The site on FliW, a flagellar assembly protein from Georgenia, posed a mixed chemical problem. Hydrophobic side chains on its strands lay among loops rich in proline, glycine and charged residues, so a binder had to cover nonpolar surface while accommodating charges and exposed backbone. All structures and binding outcomes described here came from computation rather than measurement.

Target sequence: MSEDTMTTTMAVETEAALHFVTPPPGLSPLTEFTLSAVTEELYSLRAVDADSVRLFLVDPRPYFPGYAPRVSEETLAELGTPDPAVLVVVRPGEGGAPTANLLAPVLVDLATGAAMQTILENSDQPLRAPLPR

The starting design was an 80-residue minibinder with four helices: QPSFLSLEELRRLKEGSKSKISPEEINALSVSSLSPSDIEKQQKIMKKNMEKEIKGLSPKERKRAIAVFESQMPTKKDLQ

Predicted complex (target, then binder):
């Protein structure tokens, strides 16, 4: 019987391993990340091999209902799914005014944990979109 | 083994959240999960990588890459 190593990882039921096909922009050579739910709406993405490296992600749909990023077939093929989950990086700001990076969504194949942060081609989406109330 | 989430988390990610928390709550939760020491370490990593990743890029490409890096790089001002 295998040893019970799960006791050292208690309270990780909302954690998933993500494997980035290519390192996110600025984070080469990091490809292995852990996605954790901070709440039902806010996720933390932390690098396995550099635990000080963390990004925060949200589902953009409740905040930006018209947001429909067009991802190329080539990008979806590299990721390995035609129907990825879409998350966007949010960054806290002064005075409680966070912003979302709508230009570079994080795409996740929920079946495999494969992930990619892609910079949308020929897009004028903002890098620092204020999250609406 | 493929990464997996609970059935409820998978549903939420596929279908979208039925509610949203306020931007102020997002900000507070993000700030509470950051430490100044980790911010400093992450800044050093990302700035070093920015220098490497923009090497050889055209001026236009460099400007865009720097903007992307800066949009994702946390700062100590984010804690205020």
């Amino acid at each position: 019987m295998s040893e019970d190593t799960m006791t050292t990882t208690m309270a990780v039921e909302t954690e998933a391993a993500l494997h980035f096909v290519t390192p996110p922009p600025g984070l080469s050579p990091l490809t292995e990340f852990t996605l954790s739910a901070v709440t039902e709406e806010l996720y933390s993405l932390r690098a396995v091999d550099a635990d000080s490296v963390r990004l925060f992600l949200v589902d953009p749909r409740p905040y930006f209902p018209g947001y429909a990023p067009r991802v190329s077939e080539e990008t979806l093929a590299e990721l390995g799914t035609p129907d990825p989950a879409v998350l966007v990086v949010v960054r806290p700001g002064e005075g409680g005014a966070p912003t979302a990076n709508l230009l570079a969504p994080v795409l996740v194949d929920l079946a495999t944990g494969a992930a990619m942060q892609t910079i949308l081609e020929n897009s004028d989406q903002p890098l620092r979109a204020p999250l609406p109330r | 083994q493929p990464s997996f989430l609970s059935l409820e988390e998978l549903r939420r990610l596929k279908e979208g959240s039925k509610s949203k928390i306020s931007p102020e709550e997002i900000n507070a939760l993000s700030v509470s999960s950051l430490s100044p020491s980790d911010i400093e370490k992450q800044q050093k990593i990302m700035k070093k990588n920015m220098e490497k990743e923009i090497k050889g890029l055209s001026p236009k490409e460099r400007k865009r890459a720097i903007a992307v890096f800066e949009s994702q790089m946390p700062t100590k001002k984010d804690l205020q």

Each mutant was made from the incumbent, the best design up to that point, and compared with it. Replacements always refer to the binder.

The first mutant was S17Y+I45Y+Q72A+D78L. Loop residue S17 had hydrogen-bonded to FliW's E41, and I45 in helix 3 had only grazed the target. Q72 in helix 4 had hydrogen-bonded to FliW's Q117, and loop residue D78 had formed a salt bridge with its R91. The mutant was predicted to bind worse. The tyrosines found contacts, Y17 around target E40 and Y45 at target L27 and L30, but the Q117 bond and R91 bridge vanished. Those polar losses may have outweighed the added surface.

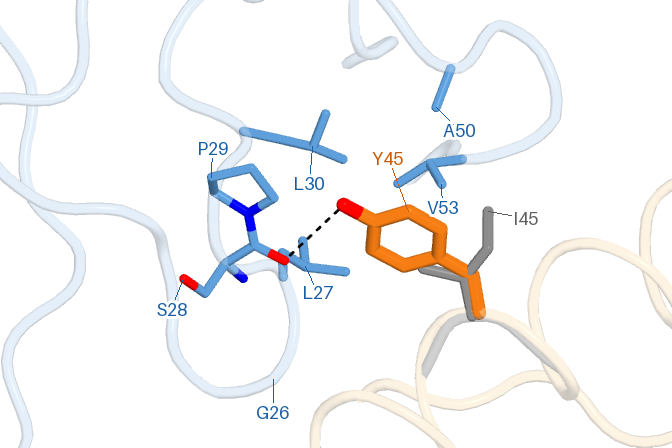
I45Y beside target L27, S28 and L30, with the old side chain gray, the new one orange and target residues blue. Only one of the repeated predictions is pictured each time, with dashes for its possible hydrogen bonds; the text goes by what most predictions agree on, which may be fewer bonds.

R64L changed a helix 4 arginine that had rested against FliW's L103 and hydrogen-bonded to the backbone of its L120. Predicted affinity held steady. The leucine gave up both and met target I119 instead, apparently an even trade.

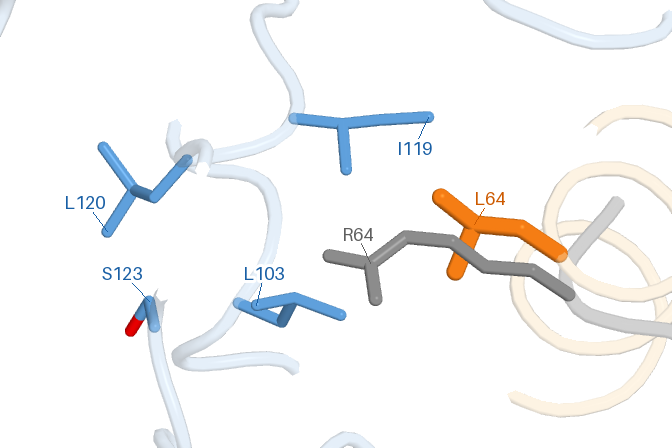
R64L near target L103, I119 and L120.

In E70Q, also in helix 4, the original glutamate had bonded to FliW's R91 through its own backbone. This mutant came out level in the prediction. The glutamine only brushed R91, suggesting that neither the bond nor the negative charge contributed much.

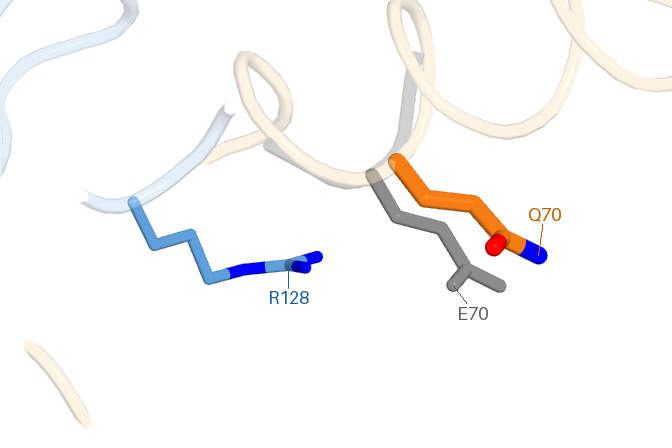
E70Q near target R128.

R64W returned to the arginine that lay against target L103 and bonded to L120. It was an equally good predicted binder. The tryptophan spread over FliW's L103, I119 and E121 without the hydrogen bond. With three such different side chains performing alike, position 64 seemed permissive.

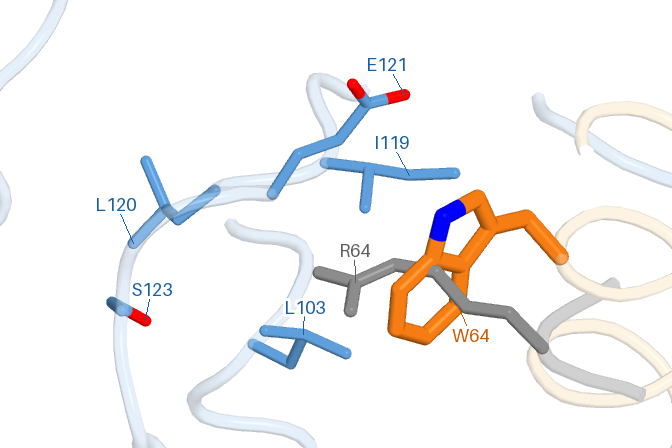
R64W among target L103, I119 and E121.

I26L+I45V+M73S+K77Q altered I26 in helix 2, which had nestled against FliW's Y63, P98 and L131, and three residues with only marginal contact. Predicted affinity fell. The new leucine left target Y63 for L42 and V90, V45 met target V53, and positions 73 and 77 stayed peripheral. Elsewhere, binder S17 lost its bond to target E41 and binder S33 its side-on contact with F56. The reshaped side chain at 26 may have fitted less well, but it was not tested alone.

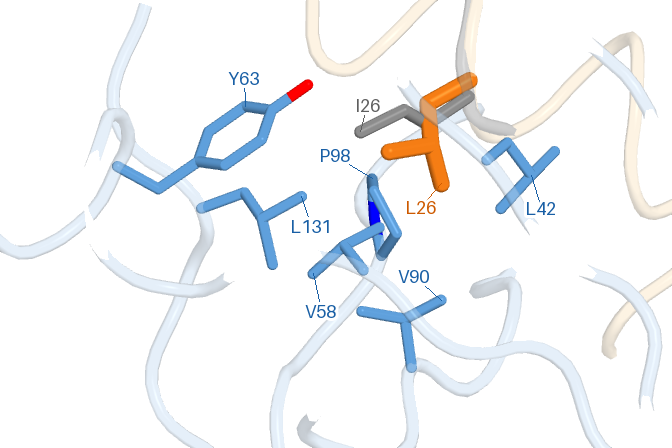
I26L among target L42, Y63, V90, P98 and L131.

I21A+S33M combined a loop replacement with one in helix 2. I21 had leaned on FliW's E41 and made a backbone hydrogen bond to its Y63, while S33 had touched target F56 and made a backbone bond to R54. The pair was predicted to bind better and became the incumbent. Methionine reached across target V38, R54 and F56, and the backbones of binder K20 and A21 now bonded to target E41. Better coverage of the nonpolar strand surface or a better-seated loop could each explain the gain.

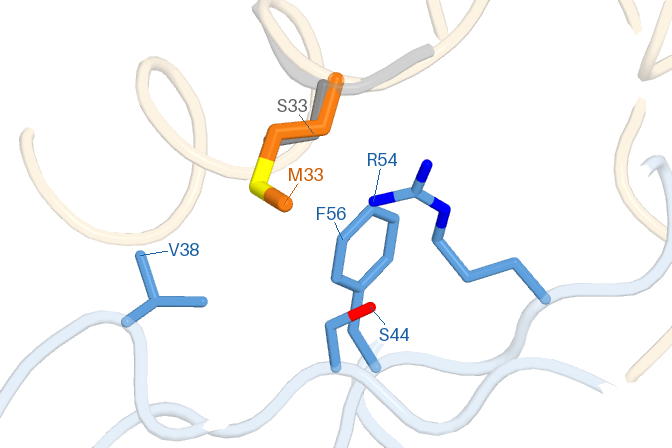
S33M beside target V38, R54 and F56.

Q42L replaced a helix 3 glutamine that had touched FliW's V53 and hydrogen-bonded to the backbone of its R54. Predicted affinity barely moved. Leucine kept the V53 contact, so the hydrogen bond appeared dispensable.

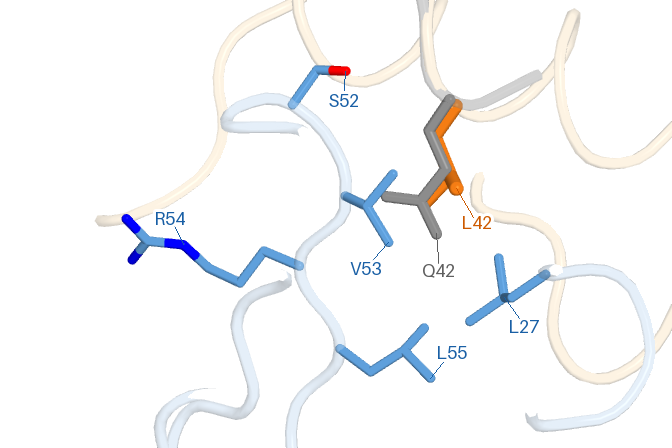
Q42L beside target V53 and R54.

L5Y+K20P changed two loop residues. L5 had lain along FliW's T14, E15 and A16, while K20 had touched its P62 and Y63 and bonded to E41 and R133. The prediction was a tie. Tyrosine retained only target T14, and proline, which has no backbone NH to donate, lost the bonds but still rested on target E41, P62 and Y63. That close fit perhaps compensated.

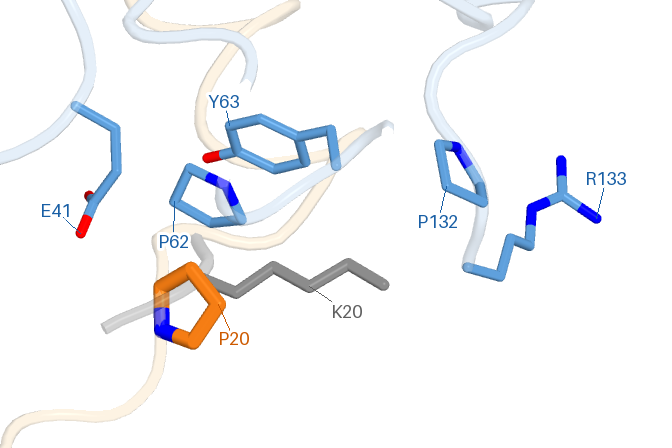
K20P near target E41, P62, Y63 and R133.

R12L concerned a helix 1 arginine that had formed a salt bridge with FliW's E40. The mutant was predicted to bind about as well. Leucine stayed against E40 without the charge pairing, consistent with surface salt bridges often gaining little over contact with water.

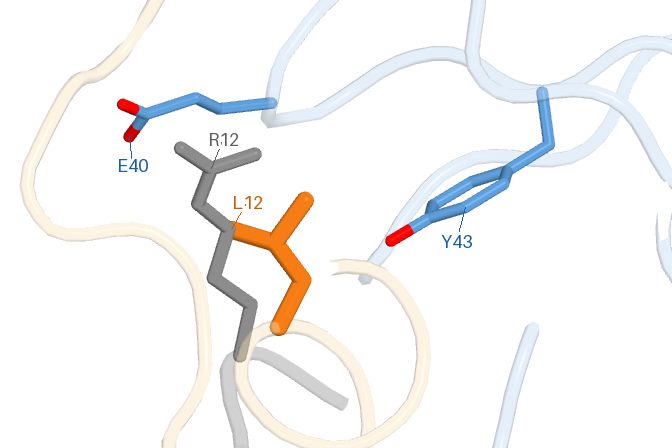
R12L near target E40 and Y43.

In S30Q+M33E+K41T+S71M, S30 in helix 2 had touched FliW's F56 and P92, and M33 its V38, R54 and F56. K41 in helix 3 had met target S52, and S71 in helix 4 target R91 and L127. The combination came out neither ahead nor behind in the prediction. Q30 and T41 kept the old partners, E33 traded target V38 for a salt bridge with R54, and M71 extended to target A100, N101 and R128. Gains and losses may have cancelled, but the broader contact brought no net benefit.

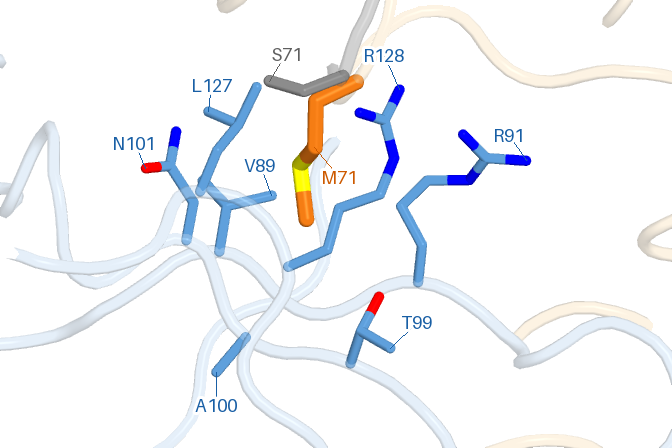
S71M among target R91, A100, N101, L127 and R128.

E9K+N27E+S30Q+D38V spanned three helices. E9 had hydrogen-bonded to FliW's Y43, N27 had fitted against the target loop from P92 to P98, S30 had touched target F56 and P92, and D38 target S52. This was a poorer predicted binder. K9 lost the Y43 bond, E27 lost contact with target G96, and V38 shifted to target R54, while Q30 gained a bond to the backbone of target V90. Since S30Q had been tolerated in another combination, the other replacements were likelier culprits, though none was isolated.

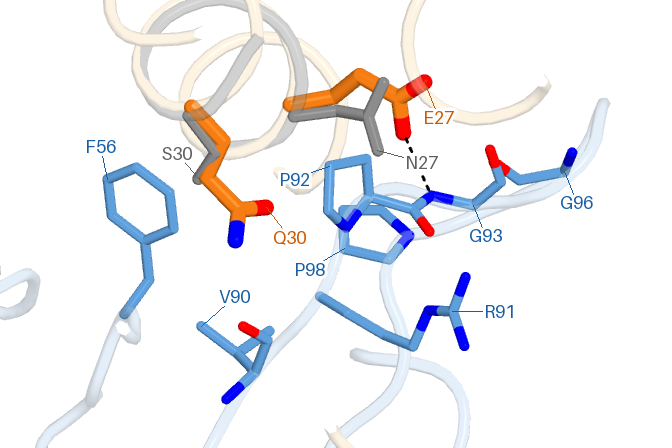
N27E and S30Q near target F56, V90, P92, G93 and P98.

In E9I+E15D+S17A+S30I, E9 had bonded to target Y43, and its helix 1 neighbour E15 had scarcely reached target R61. S17 had sat against FliW's E40 with a backbone bond to its D59, and S30 against its F56 and P92. Predicted affinity rose, and all four replacements were carried forward. I9 covered target T14 through A16, plus A37 and Y43, and I30 contacted target L42, F56, V90 and P92. The new alanine tucked among target E40, E41, D59 and P62, while D15 remained marginal. Burial of nonpolar surface by the isoleucines and a snug loop were plausible causes, but their shares could not be separated.

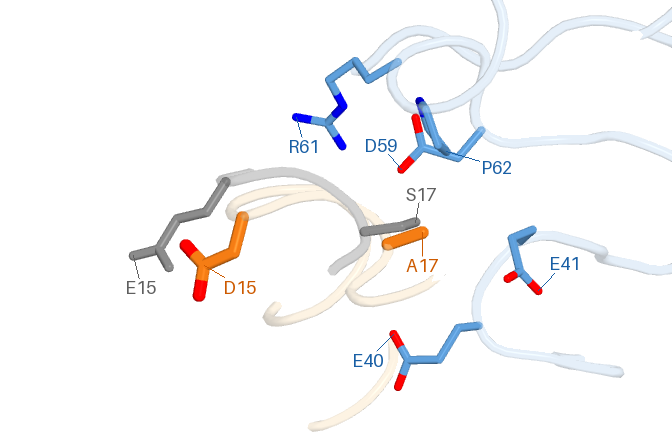
S17A and E15D near target E40, E41, D59, R61 and P62.

F69I replaced a helix 4 phenylalanine that, in the incumbent, touched only FliW's G26. It came out ahead in the prediction and became the new incumbent. Isoleucine contacted both target P25 and G26, and binder E53 gained a hydrogen bond to the backbone of target L27 and contact with S28. The more compact side chain probably let this loop settle closer to the binder.

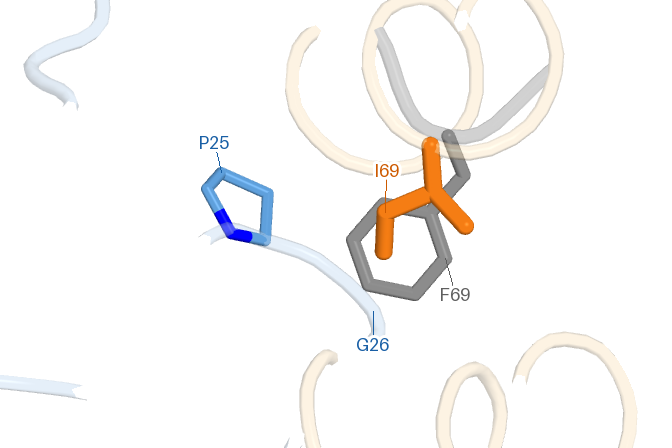
F69I against target P25 and G26.

K14D reversed the charge of a helix 1 residue whose backbone had bonded to FliW's R61. Predicted affinity was essentially unchanged. Aspartate preserved that bond and touched target L110, as might be expected when the main chain does the work.

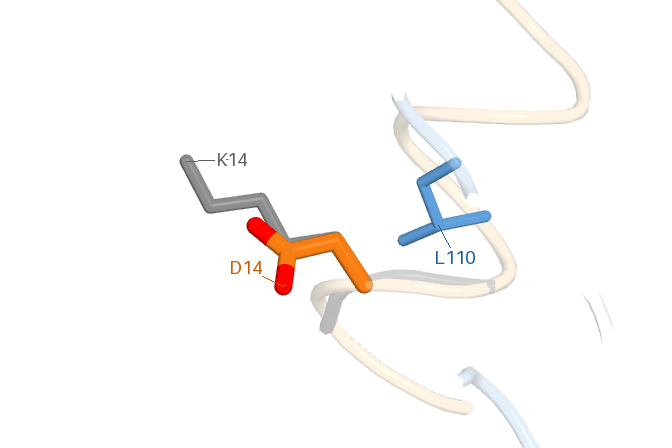
K14D beside target L110.

A17F+I69L revisited the alanine set among FliW's E40, E41, D59 and P62, and the isoleucine against its P25 and G26. The mutant fell behind in the prediction. L69 kept both partners, but F17 touched only target E40 and lost the backbone bond to D59. Binder R11 and K18 also lost polar links to E40. Crowding at 17 was the likelier cause, in keeping with the earlier tyrosine mutant, although neither aromatic was tested alone.

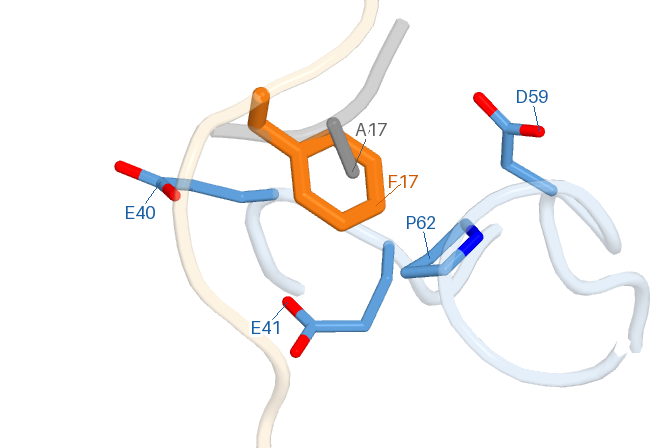
A17F near target E40, E41, D59 and P62.

In E24Q+M33S+K60A+A65F, E24 in helix 2 had formed a salt bridge with FliW's R133, and M33 had covered its V38 and F56. K60 and A65 in helix 4 had hardly reached the target. The result was a comparable predicted binder. The bridge disappeared, S33 kept only its backbone bond to target R54, and A60 made no lasting contact. F65 gained target P25 and I119, possibly offsetting the losses, so methionine at 33 was not indispensable in this setting.

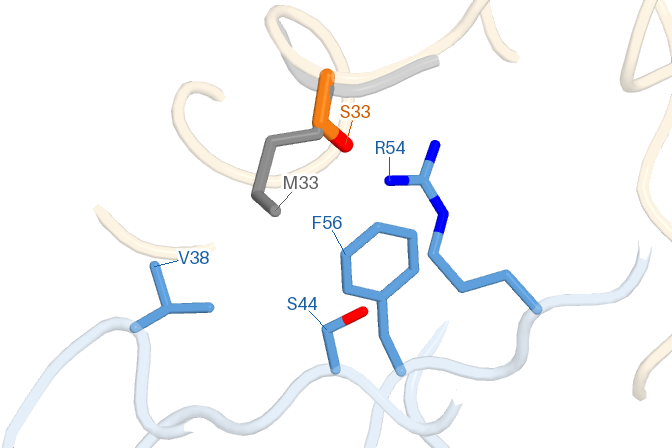
M33S beside target V38, R54 and F56.

F4M+L7E+I9V+A21L changed F4 and L7, near the N terminus, which had made little or no contact. It also changed I9, which had covered FliW's T14 through A16, A37 and Y43, and A21, whose backbone had bonded to target E41 and Y63. Predicted binding stayed about the same. M4 paired backbone to backbone with target A17, E7 remained away from the interface, and V9 lost target A37 and Y43. L21 kept both backbone bonds and added target T39, suggesting that this position did not need to be small.

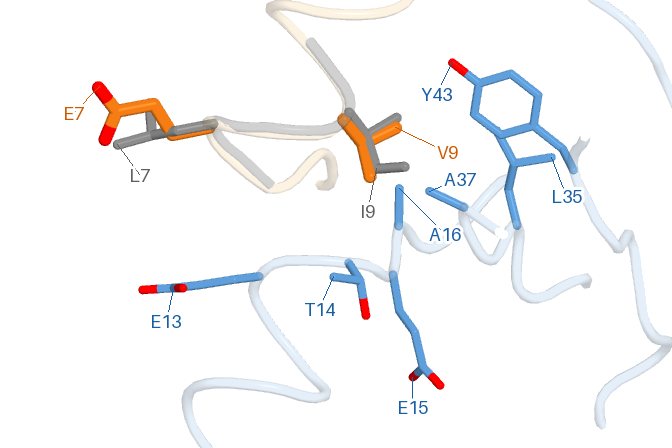
I9V and L7E near target T14, E15, A16, A37 and Y43.

The best design overall carried E9I+E15D+S17A+I21A+S30I+S33M+F69I. It was predicted to bind far better than the starting design, with a confidently modelled interface.

Final sequence: QPSFLSLEILRRLKDGAKSKASPEEINALIVSMLSPSDIEKQQKIMKKNMEKEIKGLSPKERKRAIAVIESQMPTKKDLQ

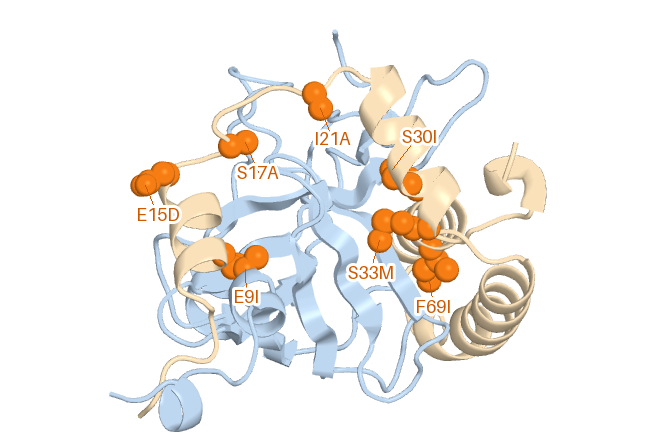
The final complex, with FliW pale blue, the binder pale orange and side chains that differ from the start shown as orange spheres.

Overall, the predictions favored medium-sized aliphatic side chains on FliW's nonpolar patches. These were isoleucine at binder position 30 against target L42, F56, V90 and P92, isoleucine or perhaps valine at 9 beside target T14 to A16, and isoleucine at 69 against target P25 and G26. Only F69I was shown to help on its own. In the binder's first connecting loop, the predictions favored a small residue at 17 and backbone bonds to target D59, E41 and Y63, with latitude in the side chains at 20 and 21.

The modelled interface also rested on binder L13 against target Y43, L87 and L110, and on P23, I26 and N27 around target P98. Binder Q72 and D78 supplied polar links to target Q117 and R91. L13 and P23 were never varied, and the other four changed only in combinations predicted to bind worse, so keeping them was the cautious choice. The same indirect evidence argued against aromatics at 17 and lysine at 9. Positions 12, 14, 33, 42, 64 and 70 tolerated different chemistry, and extra bulk at 64 or 71 brought no predicted gain merely by touching more of the target.